# Side-chain chemistry at a minibinder's interface with a fungal serine hydrolase

A site built mostly from loops, with nonpolar side chains scattered among charged groups and exposed backbone, requires a binder to cover hydrophobic surface without stranding polar atoms. The target here, a serine hydrolase domain-containing protein from Pseudogymnoascus, presents such a site to a 78-residue minibinder. All structures and outcomes are computed predictions, unconfirmed by experiment.

Target sequence: MRFLCLHGLGCNADIFEAQTAQIREQLGDSHTFDFPEGEYDIPAPKEITAIYPPPYLSWHPPHTLDTHIAQGLLDIRTYIADNGPYDACLGFSQGAVMLALLLLEDSAAAIKSSTTNGTTNDSSANSNGTNGTSTTNGSSNGSTTPPTPLFDLAIFLSGSLYPLATPLLASGARISIPTTHVWGGKRDYVTLNGAGEALRDACVSEGRVVVEHGEGHVVPRGEGGVRAVVGGVERGG

Starting binder sequence: SLEKLRDKLEKIAKKHGVTSFEIIEDKGVFIQVEGTDDALKRRILEKAAEEIGKELKKAGYEYFVWFMFNGDAFIQVD

Computed backbone of the complex, before any changes:
Amino acid sequence: MRFLCLHGLGCNADIFEAQTAQIREQLGDSHTFDFPEGEYDIPAPKEITAIYPPPYLSWHPPHTLDTHIAQGLLDIRTYIADNGPYDACLGFSQGAVMLALLLLEDSAAAIKSSTTNGTTNDSSANSNGTNGTSTTNGSSNGSTTPPTPLFDLAIFLSGSLYPLATPLLASGARISIPTTHVWGGKRDYVTLNGAGEALRDACVSEGRVVVEHGEGHVVPRGEGGVRAVVGGVERGG
Amino acid sequence: SLEKLRDKLEKIAKKHGVTSFEIIEDKGVFIQVEGTDDALKRRILEKAAEEIGKELKKAGYEYFVWFMFNGDAFIQVD
Repeated sequence: MRFLCLHGLGCNADIFEAQTAQIREQLGDSHTFDFPEGEYDIPAPKEITAIYPPPYLSWHPPHTLDTHIAQGLLDIRTYIADNGPYDACLGFSQGAVMLALLLLEDSAAAIKSSTTNGTTNDSSANSNGTNGTSTTNGSSNGSTTPPTPLFDLAIFLSGSLYPLATPLLASGARISIPTTHVWGGKRDYVTLNGAGEALRDACVSEGRVVVEHGEGHVVPRGEGGVRAVVGGVERGG
Repeated sequence: SLEKLRDKLEKIAKKHGVTSFEIIEDKGVFIQVEGTDDALKRRILEKAAEEIGKELKKAGYEYFVWFMFNGDAFIQVD
């Protein structure tokens, strides 16, 4: 499988490649990994700056403002358009949150398209509103087919949701591909106040797995956490 | 340490209407708002996190604010 790999806040491509080395080694040579970078400089935690040289990057400008997040989502979609397709996505922390929003956005868009096309004909049904300025969509040209998923598999390392997910979930959007949720235990803040559970619950239960390791808010390097990630890939592949 | 700032930061949080406050060792501060609608929760969290962030910066921390779906915010330090 070809993976898109989305780094955490204050990281970069080289840092995330180093952090995922044990996972990639256990997956083996039948997979390839692409490590894009966020475009925004940010101060990094001491755990990062003590080991790794700059730059330290974010997927969106500080802080978690809706307009900044929307720009970050656009940047990632542009990268996928230029460098894809991908089979799977692996996200850590901020990267996992961005991955979740990409998938929820696509789900919401598919629901909106299906609802518009499936509406029985009342006085507004043939309007073809904003997206249907043409009275005819070309038959069988693919404009009415469900969109191809960005990814067939998602792995969330210490993931959660931004409030921007609220209207998406309210529309009925769900993450419907196989998902693996990997939590760092007591020292990982996503295990507090339902943050990681909110993302888990946005995913369909079929093919959904949750695994916990004790290493904290980090990409796991121990056998248990690495095995959890590899198991998620094997179920999806 | 963040614990030295607890009384000041918790007072700021409560002033804005935060209902739950927790320090996570050297990682950051969780704040939560319960018992109101989502729009008001978001405004309370934004105002509280802004003032908490300013106090953290005065104390020598860099910070990043995570607004979370469940009516939480995590103010991550360093």

Each design mutates the working design, meaning the best-ranked binder so far, and is compared with it. Residues belong to the binder unless attributed to the target.

## The salt bridges and neighbouring rings

Provided leucine is present in place of Lys27, the binder's hold on the target is predicted to loosen. Lys27, on the second strand, forms a salt bridge with target Glu47, which leucine cannot do. Losing that charge pair is a plausible cause, although this design cannot be placed reliably on the target. Lys27 stays.

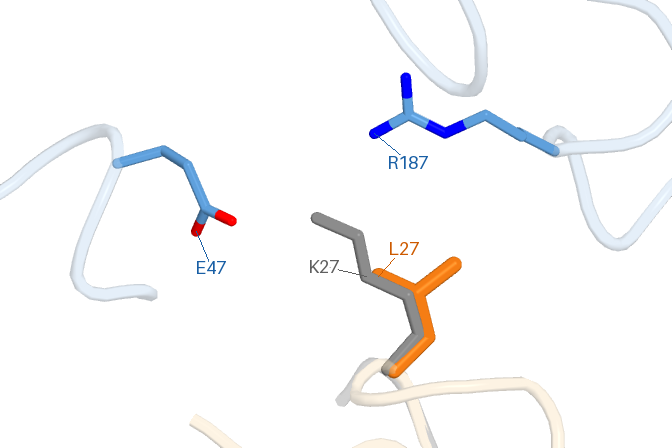
Leucine (orange) in place of Lys27 (gray), overlaid on the earlier pose, with target Glu47 and Arg187 (blue). The close-ups each come from a single predicted structure, whose polar contacts are dashed; the text follows the consensus of the predictions, so the two can differ.

When phenylalanine in place of Arg42, asparagine in place of Tyr63 and isoleucine in place of Phe74 are introduced together, predicted binding declines. In the working design, Arg42 on the second helix pairs with target Asp66, while Tyr63 and Phe74 rest against target His63 and Tyr189, respectively. The new contacts are uncertain, and the loss of the charge cannot be separated from that of the rings. None of the mutations is kept.

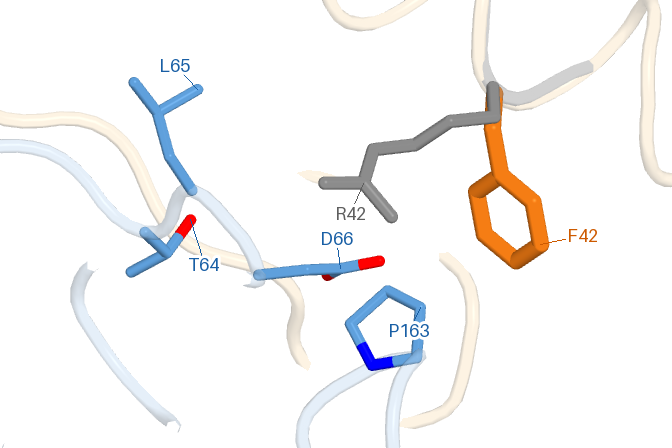
Phenylalanine in place of Arg42, overlaid on the earlier pose, with target Thr64, Asp66 and Pro163.

## The aromatic face of the sheet

The predicted effect of leucine in place of Phe30, glycine in place of Phe69 and threonine in place of Asn70 is a reduction in binding. Phe30 originally meets target Leu192, and Asn70 hydrogen-bonds to the backbone of target Gly194. Phe69, on the third strand, pairs its backbone with target Leu161 and lies among target Leu161, Ala165, Thr166, Leu169 and Ala198. Glycine may make that strand too flexible, but no dependable pose confirms this. The design is set aside.

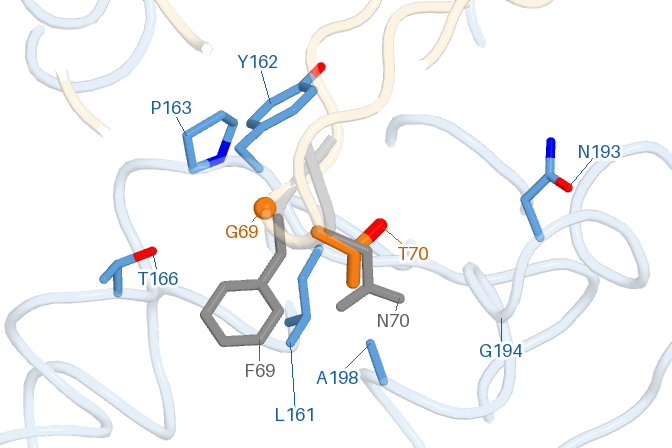
Glycine in place of Phe69 and threonine in place of Asn70, overlaid on the earlier pose, with target Leu161, Gly194 and Ala198.

Relative to the working design, valine in place of Phe30 with leucine in place of Phe74 makes a poorer predicted binder. The original rings, on the second and fourth strands, cover target Leu192 and Tyr189. Smaller aliphatic groups may fall short of this loop, though their placement is unresolved and neither mutation is tested alone. Both are dropped.

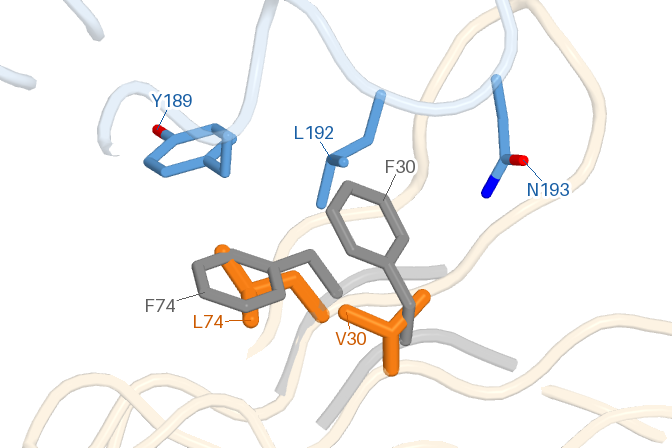
Valine in place of Phe30 and leucine in place of Phe74, with target Tyr189, Leu192 and Asn193.

The design with serine in place of Phe64 and lysine in place of Phe69 is expected to bind less well than the working design. Phe64, on the third strand, nestles among target Leu9, Ile42, Pro62, His63 and Thr64. Both mutations put polar groups where rings cover largely nonpolar surface, so either could be responsible. No trustworthy pose emerges, and neither is retained.

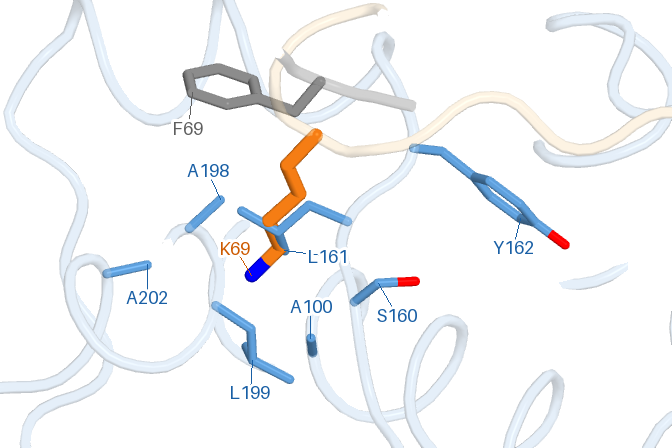
Lysine in place of Phe69, overlaid on the earlier pose, with target Leu161, Tyr162 and Ala198.

What tyrosine in place of Lys27, tyrosine in place of Gln32 and methionine in place of Phe64 do to modelled binding is weaken it. The design gives up the salt bridge to target Glu47 and the Phe64 ring, and adds bulk where Gln32 only grazes target Asn193. Its position on the target is too uncertain to single out a cause. The starting sequence remains the working design.

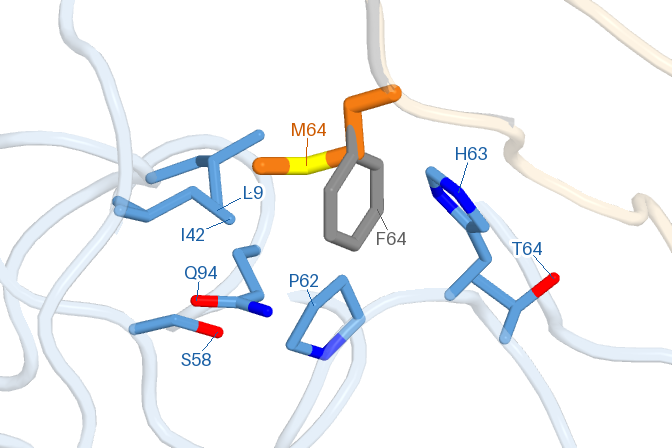
Methionine in place of Phe64, overlaid on the earlier pose, with target Leu9, Ile42, Pro62 and His63.

## The binder's C-terminus

With phenylalanine in place of Asp78, the binder's hold is predicted to tighten greatly. The aspartate, at the end of the fourth strand, only skims target Ala44, Pro45 and Lys46, whereas phenylalanine lies against target Pro43, Ala44 and Pro45. Proline and alanine offer nonpolar surface that probably suits a ring much better than a carboxylate. Elsewhere, Trp66 reaches target Val190, and Gln76 contacts and hydrogen-bonds to target Tyr189 as Met68 leaves it. This becomes the working design.

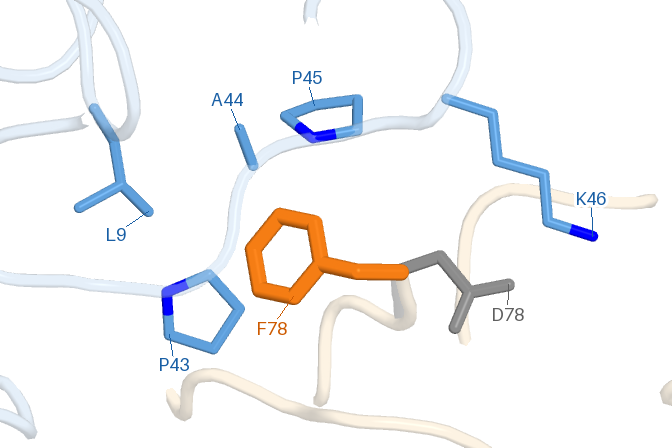
Phenylalanine in place of Asp78, with target Pro43, Ala44, Pro45 and Lys46.

When leucine is introduced in place of Phe78, computed binding holds about steady. Leucine still covers target Pro43 and Pro45 and trades target Ala44 for Ile42, while Phe64 and Val65 lose their contacts with target His63. The patch therefore seems to need hydrophobic bulk, with aromaticity optional. Phe78 is retained.

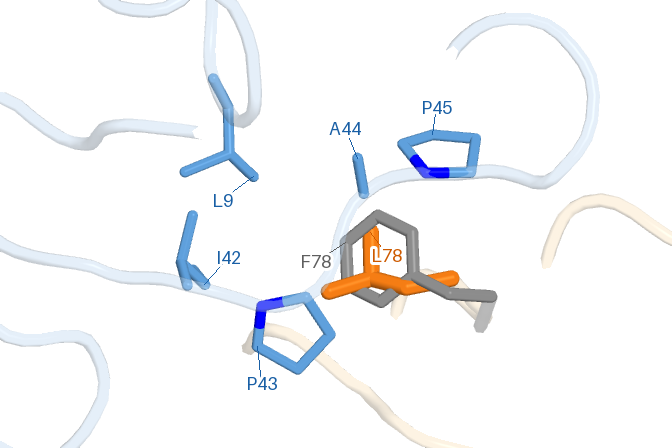
Leucine in place of Phe78, with target Ile42, Pro43, Ala44 and Pro45.

## The third strand and its surroundings

The effect of aspartate in place of Glu25, leucine in place of Phe30 and methionine in place of Phe67 is an improvement in predicted binding. Loop residue 25 remains in marginal contact with target Arg187, and residue 30 withdraws from target Tyr189 and Leu192 to brush Asn193. Residue 67 stays against target Pro163 but loses its backbone hydrogen bond to target Thr64, which Phe64 also leaves. Arg42 and Asn70 gain packing with target Pro163 and Gly194, respectively. These mixed changes do not explain the gain, and all three mutations are carried forward without individual credit.

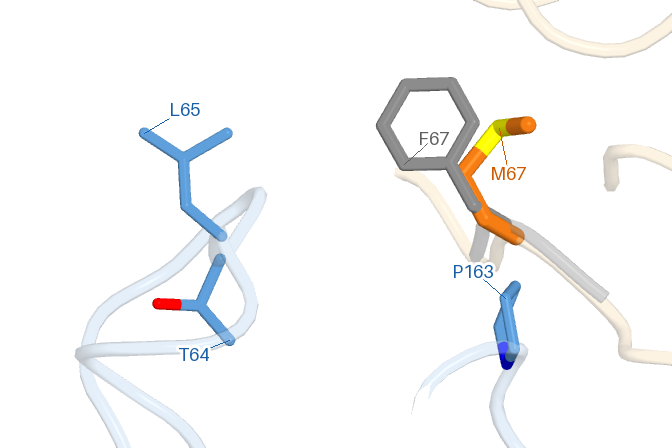
Methionine in place of Phe67, with target Thr64, Leu65 and Pro163.

Relative to this working design, tyrosine in place of Trp66 with phenylalanine in place of Met68 makes a poorer predicted binder. Trp66 spans target Leu9, Gln94, Tyr162 and Val190, of which tyrosine keeps only Leu9 and Tyr162. Phe68 meets target Val190 more closely than methionine does, and Asp25 and Val65 gain contacts. These additions may not make up for the broad indole, although the mutations are not tested separately. Neither is kept.

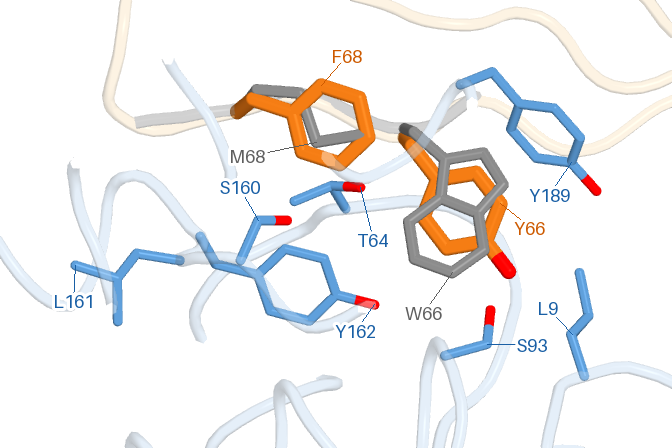
Tyrosine in place of Trp66 and phenylalanine in place of Met68, with target Leu9, Tyr162 and Tyr189.

The design with valine in place of Phe69 is expected to bind about as well as the working design. Valine preserves the packing and backbone hydrogen bond with target Leu161, and exchanges target Thr166, Leu169 and Ala198 for Pro163. Asp25 and Gln32 also settle against target Arg187 and Asn193, respectively. A nonpolar, strand-favoring residue may suffice here, a description that fits neither the earlier glycine nor lysine. The working design is unchanged.

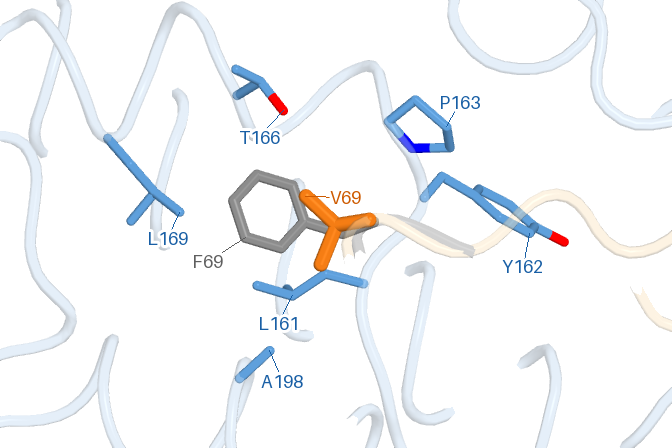
Valine in place of Phe69, with target Leu161, Pro163, Thr166, Leu169 and Ala198.

What serine in place of Phe64 does to modelled binding, this time alone, is weaken it severely. In the working design the ring sits among target Leu9, His60, Pro62 and His63, while serine makes only glancing contact with target Ile42, Pro62 and His63. Lys27 also loses its packing against target Tyr189. The small polar side chain probably leaves this hollow unfilled, so Phe64 stays.

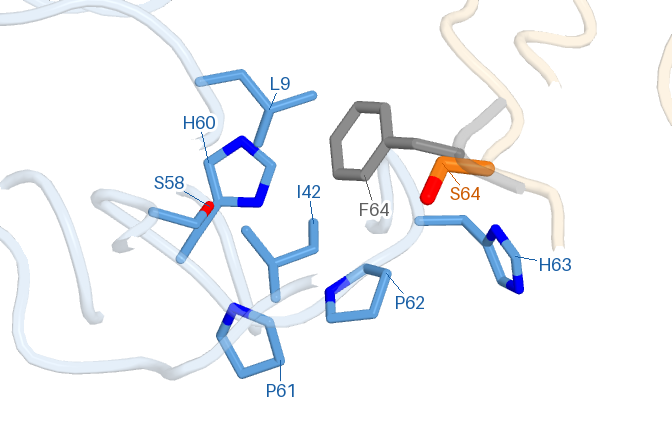
Serine in place of Phe64, with target Leu9, His60, Pro62 and His63.

## Around the target's Tyr189 loop

Provided arginine is present in place of Gln76, the binder's hold is predicted to loosen. Like glutamine at this fourth-strand position, arginine touches and hydrogen-bonds to target Tyr189. It adds packing with target Pro45 and a salt bridge to target Glu47, and Gln32, Val65 and Trp66 gain contacts too. The contacts thus do not explain the decline, though the cost of desolvating and ordering a long charged side chain might. Gln76 is retained.

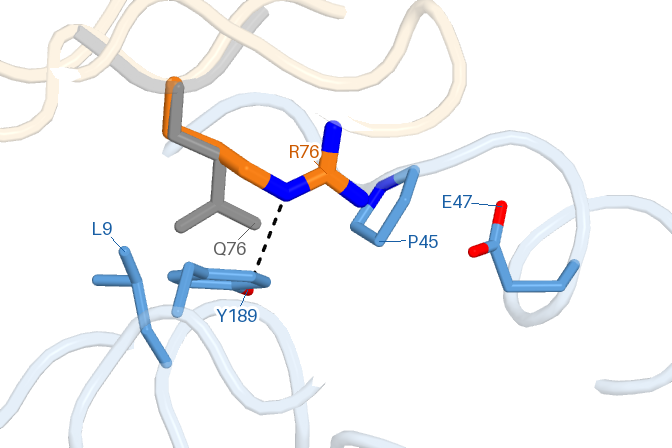
Arginine in place of Gln76, with target Pro45, Glu47 and Tyr189.

When methionine is introduced in place of Asp72, computed binding stays about level. The aspartate, also on the fourth strand, hydrogen-bonds to target Asn193, whereas methionine sits loosely beside target Leu192, Asn193 and Ala195. Gln32 now hydrogen-bonds to that asparagine, perhaps offsetting the loss. Phe64 regains target Thr64, and Asn70 loses its packing with target Gly194. The mutation is not adopted.

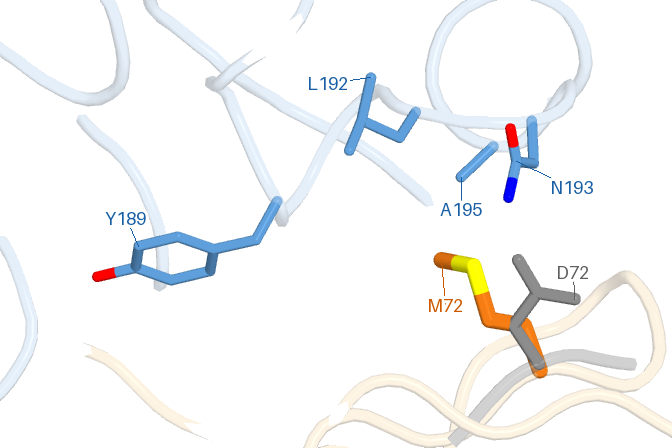
Methionine in place of Asp72, with target Leu192, Asn193 and Ala195.

The predicted effect of valine in place of Phe69 with isoleucine in place of Asp72 is an improvement in binding. Val69 keeps the backbone pairing with target Leu161, and residue 72 trades its hydrogen bond for packing against target Ala195. Gln32 hydrogen-bonds to target Asn193, Leu30 reaches target Leu192 and Asp25 leans on target Arg187, while Asn70 loses its contacts with target Asn193, Gly194 and Ala195.

Since valine alone is neutral, the gain points to isoleucine, possibly in cooperation with valine. Its branched shape may fit where the flexible methionine does not. Both mutations enter the working design.

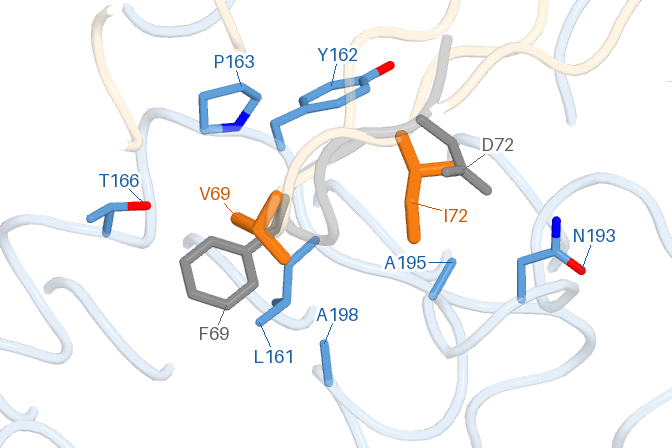
Valine in place of Phe69 and isoleucine in place of Asp72, with target Leu161, Asn193 and Ala195.

Relative to the working design, glutamate in place of Asp25 makes a roughly equivalent predicted binder. Both acids lie against target Arg187, but only aspartate forms a salt bridge with it. That charge pair, which links two loops, therefore appears to contribute little. Asp25 stays.

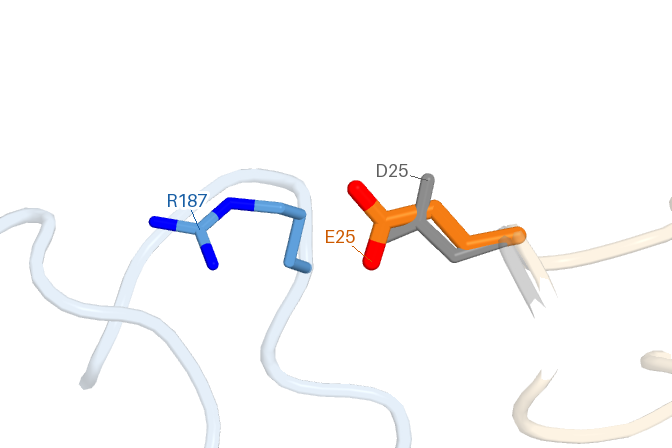
Glutamate in place of Asp25, with target Arg187.

## The interface as a whole

The best design overall carries aspartate in place of Glu25, leucine in place of Phe30, methionine in place of Phe67, valine in place of Phe69, isoleucine in place of Asp72 and phenylalanine in place of Asp78. Its interface is modelled with confidence, and its predicted binding is far better than that of the start.

Final binder sequence: SLEKLRDKLEKIAKKHGVTSFEIIDDKGVLIQVEGTDDALKRRILEKAAEEIGKELKKAGYEYFVWMMVNGIAFIQVF

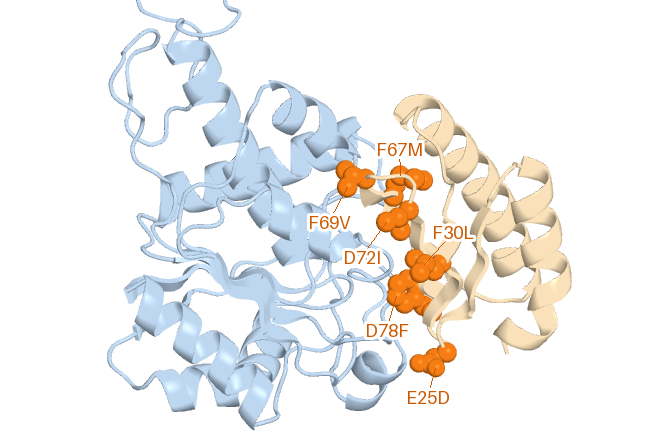
The final complex, with the target pale blue, the binder pale orange and side chains that differ from the start as orange spheres.

The predictions favor a binder whose third strand hydrogen-bonds through its backbone to target His63, Thr64 and Leu161 and presents large aromatic side chains around target Leu9. The evidence is strongest for Phe64, since Trp66 is changed only alongside Met68. They also favor a substantial hydrophobic residue at position 78, either phenylalanine or leucine, against target Pro43 and Pro45. Position 69 accepts phenylalanine or valine, and with valine there, isoleucine at position 72 is favored beside target Ala195.

Around this core, the preferred designs keep Lys27 and Arg42 opposite target Glu47 and Asp66, and Phe74 and Gln76 against target Tyr189, although Arg42 and Phe74 are never varied alone. Either acid serves at position 25. The predictions disfavor a small polar residue at position 64, aspartate at 78, leucine at 27 and arginine at 76, where added contacts do not translate into better predicted binding.